# Nanobody design against an alpha/beta hydrolase

A tryptophan on one of the target's strands offers a binder both a broad ring to rest against and backbone to hydrogen-bond with. The target is an alpha/beta hydrolase family protein from Hyphomicrobiales, possibly a single domain of it, and the binder is a nanobody. All structures and binding outcomes here are a model's predictions, and none comes from an assay.

Target sequence: MMGGRVASMIADEMLDAGKIAGLLCLGYPFHPPAKPTQLRTKHLAGLRTPTLIVQGTRDEFGTCDEVAGYELSDRIEILWLEDGDHDLKPRKSISGFSAADHLKTTAETVAAWAARLGA

Starting nanobody: QVQLQESGGGLVQAGGSLRLSCKASGITVSLSQMTWYRQAPGKERELVALIASTGFTNTVDSVKGRFTISRDNVQNTVYLEMNNLKPEDTAVYYCNAYDNRRHRSYWGQGTQVTVSS

Backbone model:
Amino acid sequence: MMGGRVASMIADEMLDAGKIAGLLCLGYPFHPPAKPTQLRTKHLAGLRTPTLIVQGTRDEFGTCDEVAGYELSDRIEILWLEDGDHDLKPRKSISGFSAADHLKTTAETVAAWAARLGA
Amino acid sequence: QVQLQESGGGLVQAGGSLRLSCKASGITVSLSQMTWYRQAPGKERELVALIASTGFTNTVDSVKGRFTISRDNVQNTVYLEMNNLKPEDTAVYYCNAYDNRRHRSYWGQGTQVTVSS
């Protein structure tokens, strides 16, 4: 069982070998939940692999407010899902969005992003 | 210098319409996730509508069918078209951008919308 962090650490090697065209992460673990200053992002600043991260704005592994200050490669695109947790699930009564809304937004974005790979 | 400049707010009677604009400079709206938020007095800021970099839009249930987010990539501007306005829509409306090139979030200063009964 391999998390998105490990995949992102080997992605450029696999890209150079012609084995992948891009990386999709559903909930990236930027830091441990209780340790927001323990960043796991050093390799992300220079990442060459086209990457889509789908992230909840309240994800305890990296909230929107925290991530908006990180040094990240311009090959990384982030889709922010309002009120989503690490499982990308919102609280409907608070946010006005359902999990189904977020799933649809994710599917549409992934499809559009994947269509741009290899260009 | 990144700037988001909201405009189009004002006083309107219930049932009326307004179009808010968010003109961006220093970022490209088509490479960003653009979001309208609003904050009524004494309440938490809440999301109203978003447009993803792909052009996919989503709106919160309370304004669905009445508000429409759109963008003009040539003018580098995002709009919120607000129809059938109600007193409960009274708030300061803020534009937010998450720029996927710089990975920074930017806020406008807000524009007041007041809906009288």

Residues are numbered sequentially along each chain, without an antibody numbering scheme. That tryptophan is the target's W80, initially met by the binder's Q33 and Y98. The binder's CDR2 reaches the target helix bearing K104, T105, E108, T109 and A112, while CDR3 lies along the target's I76 to I78 strand and the loop around G69. Every edit is to the binder, and each design is built on and compared with the best design so far.

1. What does S53I+T59G+R104L do to the starting nanobody? Predicted binding is reduced. In CDR2, isoleucine at 53 rests against the target's E77 but cannot hydrogen-bond to it as serine does, and position 59 still only grazes the target's F97. In CDR3, leucine at 104 gives up arginine's hydrogen bond to the target's Y70 backbone. Either lost bond could contribute, and the starting design stays.

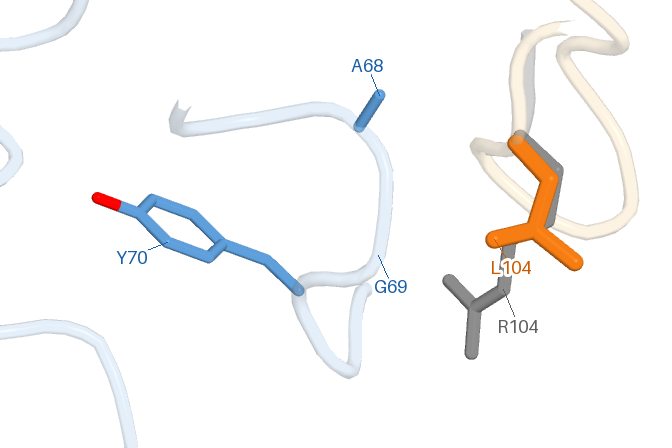
R104L beside the target's A68, G69 and Y70, with the old side chain in gray, the new one in orange and target residues in blue. In every panel, a dashed line is a polar contact in that particular model; the text goes by what most predictions agree on, which may be fewer bonds.

2. How does Y98W in CDR3 fare? The modelled interface improves. Tryptophan keeps tyrosine's contacts with the target's A68, I78 and W80 and adds V67. The larger ring probably covers this hydrophobic patch more fully, outweighing the binder's H103 losing some contact with the target's S73, I76 and I78. Y98W is carried forward.

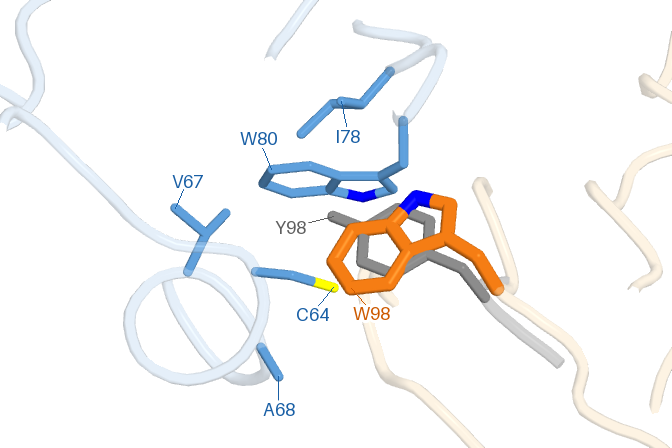
Y98W with the target's C64, V67, A68, I78 and W80.

3. Does F56Y in CDR2 make a difference? Predicted binding is essentially unchanged. Both rings lie against the target's K104, T105 and E108, and the added hydroxyl finds no hydrogen-bond partner on the target. The edit is not kept.

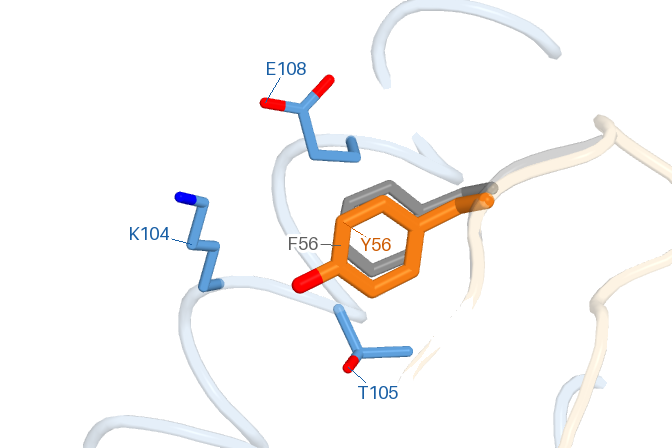
F56Y with the target's K104, T105 and E108.

4. What comes of T54K+F56H+W98Y? The design is far less likely to bind, by the model, which cannot place it reliably. The edits put a long, charged side chain where T54 meets the target's T109 and A112, make ring 56 more polar, and undo the tryptophan. That reversal probably costs something, but the shares cannot be separated.

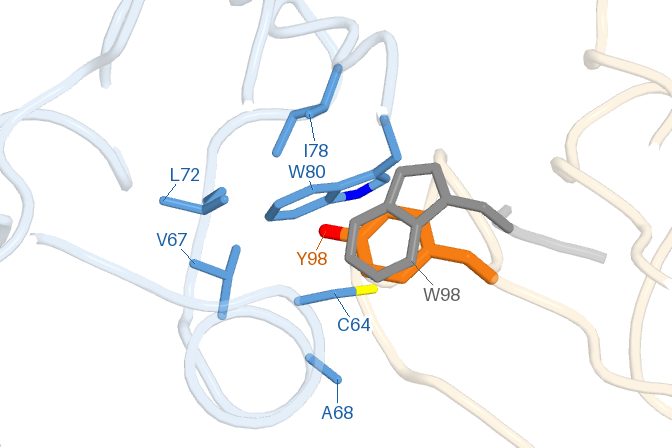
W98Y with the target's V67, A68, I78 and W80 among the residues drawn.

5. How does the pair F56E+N58Y perform? It brings a large predicted loss and leaves the binder's position uncertain. Glutamate replaces a ring beside the target's E108, where it may be repelled. Tyrosine replaces the compact asparagine that touches the target's F97 and hydrogen-bonds to T105. Either edit, or both, could be responsible.

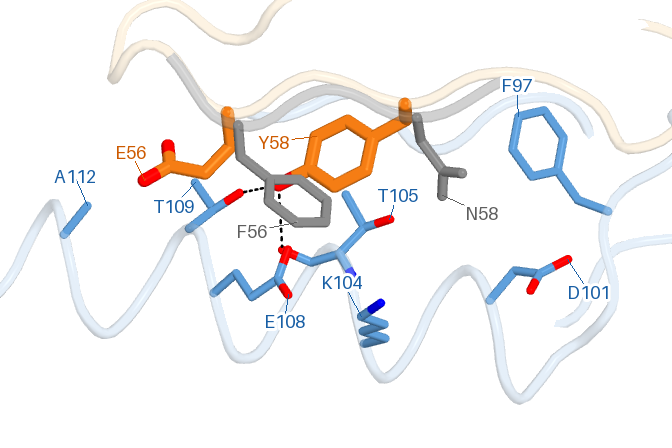
N58Y and F56E with target residues including F97, K104, T105 and E108.

6. What happens with W98V? The modelled interface deteriorates sharply, and no dependable arrangement of the complex emerges. Valine is hydrophobic but probably too short to span the target's V67, A68, I78 and W80 as tryptophan does. Since tyrosine also trails tryptophan, size seems to count here.

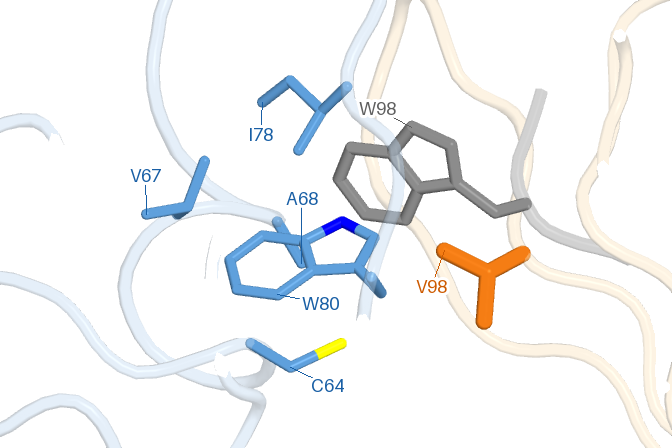
W98V with the target's C64, V67, A68, I78 and W80.

7. Where does F56M+T59S+R104A lead? Predicted binding is reduced. Methionine at 56 touches the target's E108 but lacks the ring's contacts with K104 and T105. Position 59 remains marginal, and alanine at 104 loses arginine's faint contact with the target's G69. The interface thins in two places, and neither can be singled out.

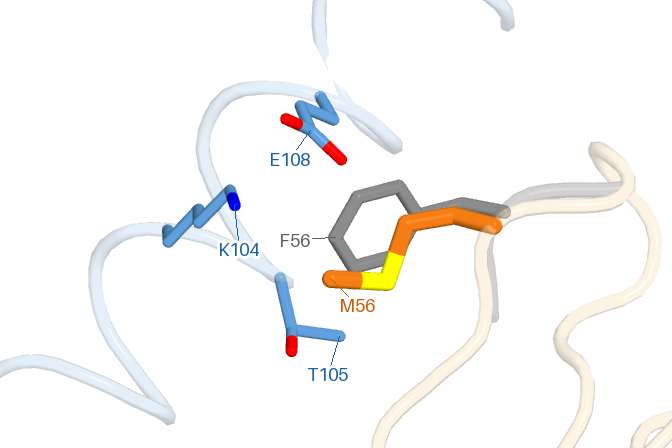
F56M with the target's K104, T105 and E108.

8. What is the effect of Q33V+W98L+H103V? The predicted loss is large, with the docking left unresolved. Valine cannot supply the side-chain hydrogen bonds that Q33 in CDR1 and H103 in CDR3 make to the target's backbone at W80 and I76, respectively. Leucine also offers the hydrophobic patch less surface than tryptophan. All three may contribute.

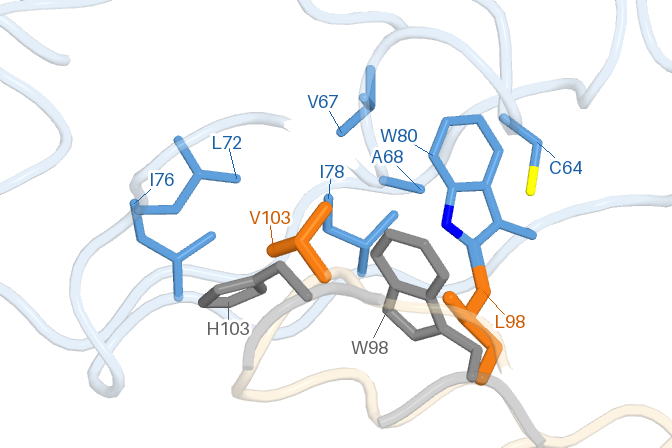
H103V and W98L with target residues including V67, L72, I76, I78 and W80.

9. How does S53R compare with the best design so far? It is less likely to bind, by the model. Arginine turns serine's hydrogen bond with the target's E77 into a salt bridge, but also brings its positive charge close to the target's R116. The binder's neighboring T54 loses contact with the target's T109. Repulsion and crowding plausibly outweigh the new ion pair.

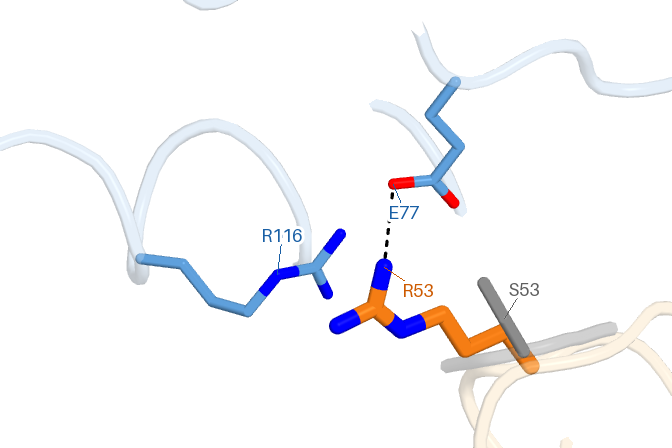
S53R with the target's E77 and R116.

10. What about F56E+N58Y+S105G? Predicted binding is again greatly reduced, and the model gives no trustworthy placement. The binder's S105 in CDR3 has no lasting contact with the target, and glycine there does not offset the two CDR2 edits, which fare similarly without it.

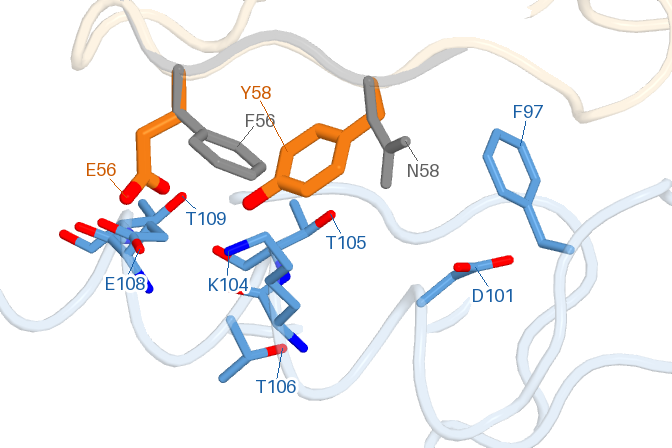
F56E and N58Y, laid onto the earlier design's pose, with target residues including F97, T105 and E108.

11. What does F56L do on its own? The result is a predicted loss. Leucine keeps the contacts with the target's T105 and E108 but loses K104. Its branched shape may suit this helix surface less well than a flat ring, though that need not mean that only a ring will do.

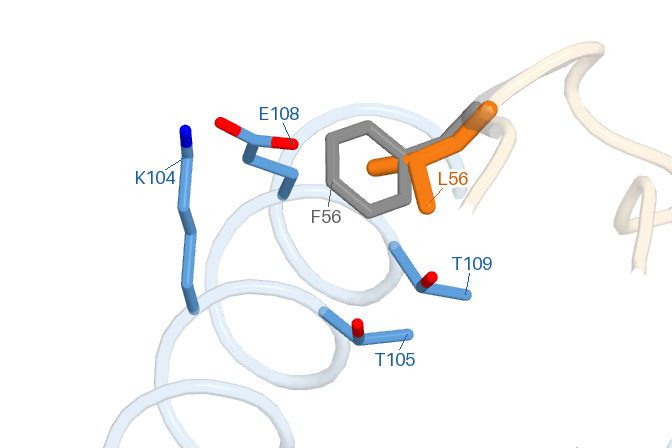
F56L with the target's K104, T105, E108 and T109.

12. How does CDR3 respond to H103W+S105L? The modelled interface deteriorates severely, and the binder has no clear seat on the target. Histidine at 103 sits against the target's L72 and hydrogen-bonds to the backbone at G69 and I76, a niche that tryptophan may overfill. Leucine at 105 replaces a residue with no stable target contact, but could affect the loop's shape.

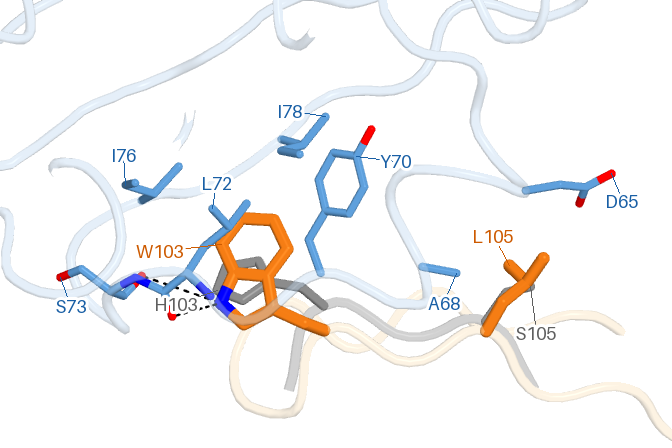
H103W and S105L with target residues including A68, Y70, L72 and I76.

13. And H103V alone? Predicted binding is reduced. Valine keeps the main-chain hydrogen bond with the target's G69 and nestles against V67, Y70 and L72. However, histidine's bond to the target's I76 backbone disappears, and the binder's W98 loses contact with the target's I78. The extra hydrophobic contact apparently does not repay these losses.

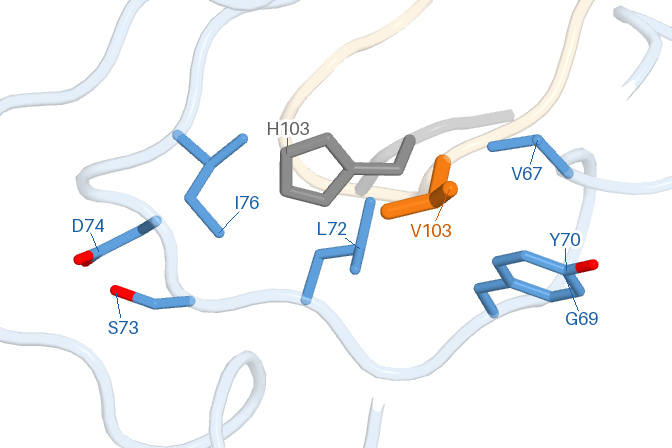
H103V with target residues including V67, G69, Y70, L72 and I76.

14. What follows from L31F+T54V+F56Y? This design is more likely to bind, by the model. Position 31 in CDR1 stays off the target, valine keeps threonine's contacts with the target's T109 and A112, and tyrosine touches T105 and E108 but not K104. F56Y alone is neutral, and valine may suit its largely nonpolar surroundings better, but the contacts do not explain the gain. All three edits are carried forward.

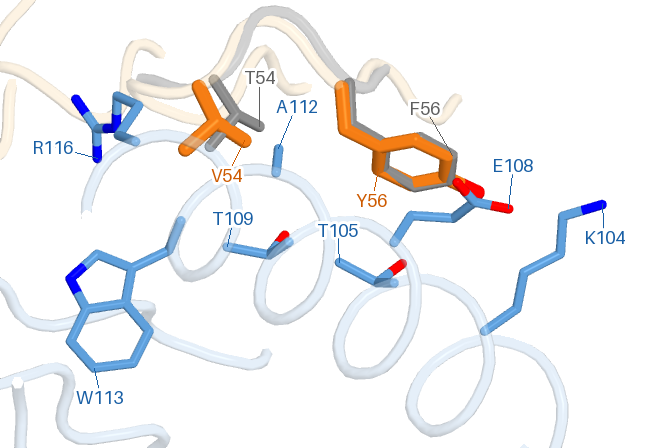
T54V and F56Y with target residues including T105, E108, T109, A112 and W113.

15. What does N100L in CDR3 bring? It brings a large predicted loss. Leucine still lies against the target's E77 and bonds to I78 through its main chain, but it lacks asparagine's polar side chain. Despite some added packing elsewhere, the binder's S53 and N58 lose their hydrogen bonds to the target's E77 and T105. Asparagine may help hold the whole binder in register.

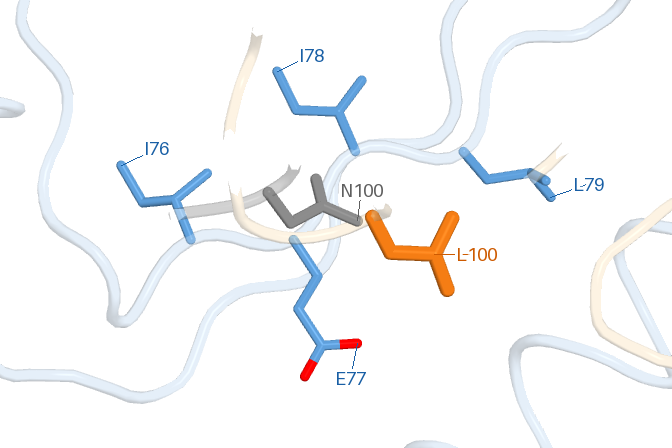
N100L with the target's I76, E77, I78 and L79.

16. How does Y56A+R104E turn out? Predicted binding is improved. Alanine touches only the target's E108, and glutamate merely brushes A68 and G69, so both positions make less contact than before. Meanwhile the binder's N58 gains a hydrogen bond to the target's D101 backbone. Removing the ring may let CDR2 settle differently, though the charge reversal could also matter. Both edits are carried forward.

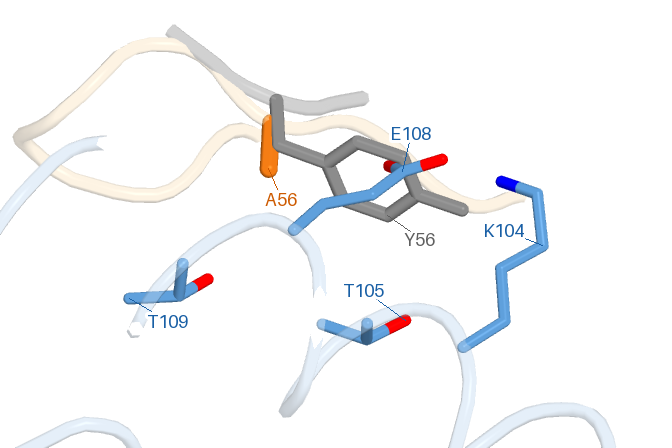
Y56A with the target's K104, T105, E108 and T109.

17. What is the result of A56E+S105G? The modelled interface deteriorates. Glutamate at 56 still touches the target's E108 but now sets two negative charges side by side, and the binder's N58 loses its bond to the target's D101. Glycine at 105 only skims the target's A68. Repulsion is a plausible cause, although added CDR3 flexibility cannot be excluded.

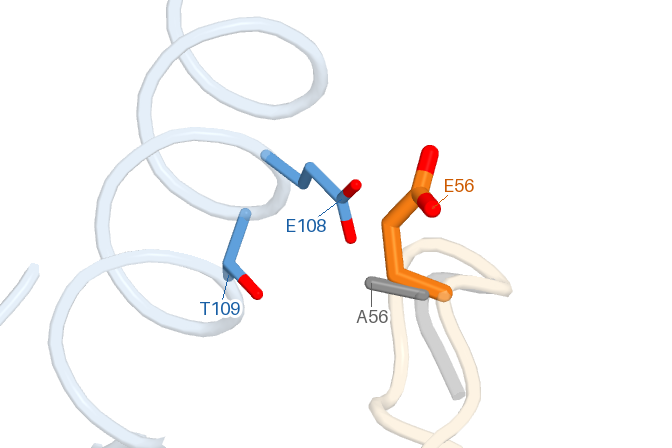
A56E with the target's E108 and T109.

18. How does Q33R+V54T+A56Y do? It is much less likely to bind, by the model, and its orientation is undetermined. Arginine replaces the glutamine that rests on the target's W80 and bonds to its backbone. Threonine returns a hydroxyl to a position now touching the target's T109, A112 and W113, and the ring returns at 56. Those two residues both appear in well-placed earlier designs, which casts suspicion on Q33R without isolating it.

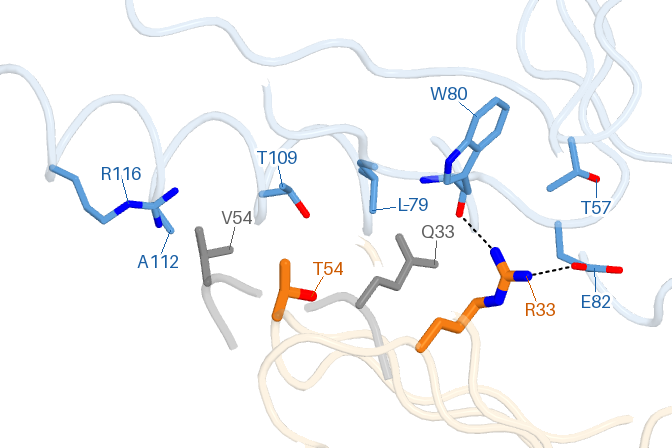
Q33R and V54T with target residues including W80, E82, T109 and A112.

19. Does R102I in CDR3 change anything? Predicted binding stays about the same. Arginine and isoleucine both make only glancing contact with the target's Y70, so this position probably contributes little. The edit is not kept.

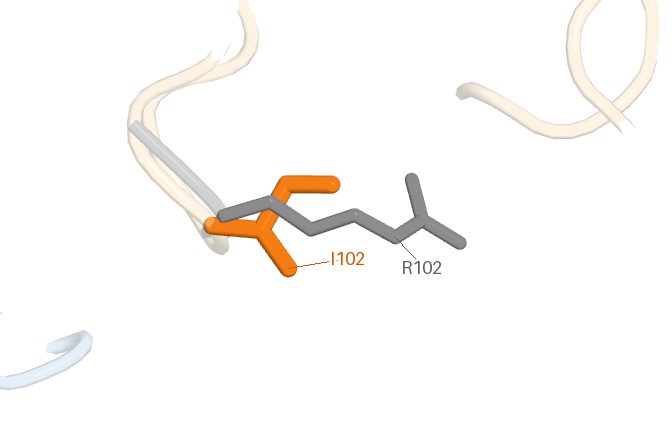
R102I, with no target residue near enough to be drawn.

Design 16 is the best overall, carrying L31F+T54V+F56A+Y98W+R104E relative to the start. It shows a large predicted gain over the starting nanobody, and its interface is modelled with confidence.

Final nanobody: QVQLQESGGGLVQAGGSLRLSCKASGITVSFSQMTWYRQAPGKERELVALIASVGATNTVDSVKGRFTISRDNVQNTVYLEMNNLKPEDTAVYYCNAWDNRRHESYWGQGTQVTVSS

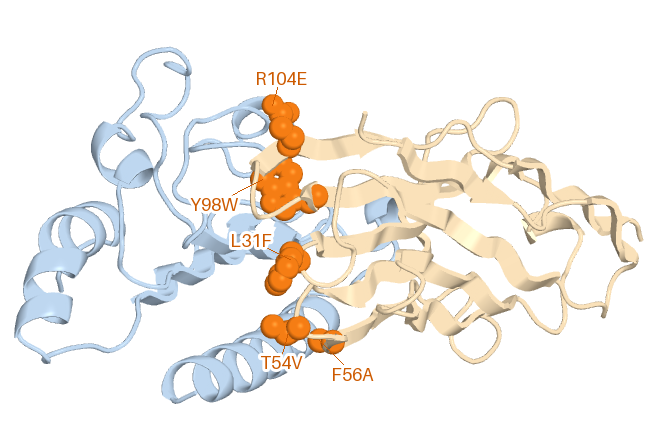
The final complex, with the target in pale blue, the binder in pale orange and side chains that differ from the start as orange spheres.

What does this target want from a binder? The predictions favor a large aromatic at binder position 98, with tryptophan covering the target's C64, V67, A68, I78 and W80. Around it, they favor polar side chains that reach the target's backbone: N100 to I78, H103 to L72 and I76, and, on less direct evidence, Q33 to W80.

In CDR2, the favored design has compact residues. Its S53 hydrogen-bonds to the target's E77, and its N58 to D101 and T105. Its V54 meets the target's T109, A112 and W113, and its A56 meets E108, although neither edit is tested alone. The framework, unedited throughout the kept designs, adds Y37 and L47 at the target's E82, V60 at G96 and F97, and a salt bridge from D61 to K92.

The predictions argue against shrinking binder residue 98, replacing N100 or H103 with hydrophobic side chains, or putting arginine near the target's R116, and probably against glutamate beside its E108. Across these designs, an added salt bridge or extra packing is no guarantee of a predicted gain when it disturbs contacts already in place.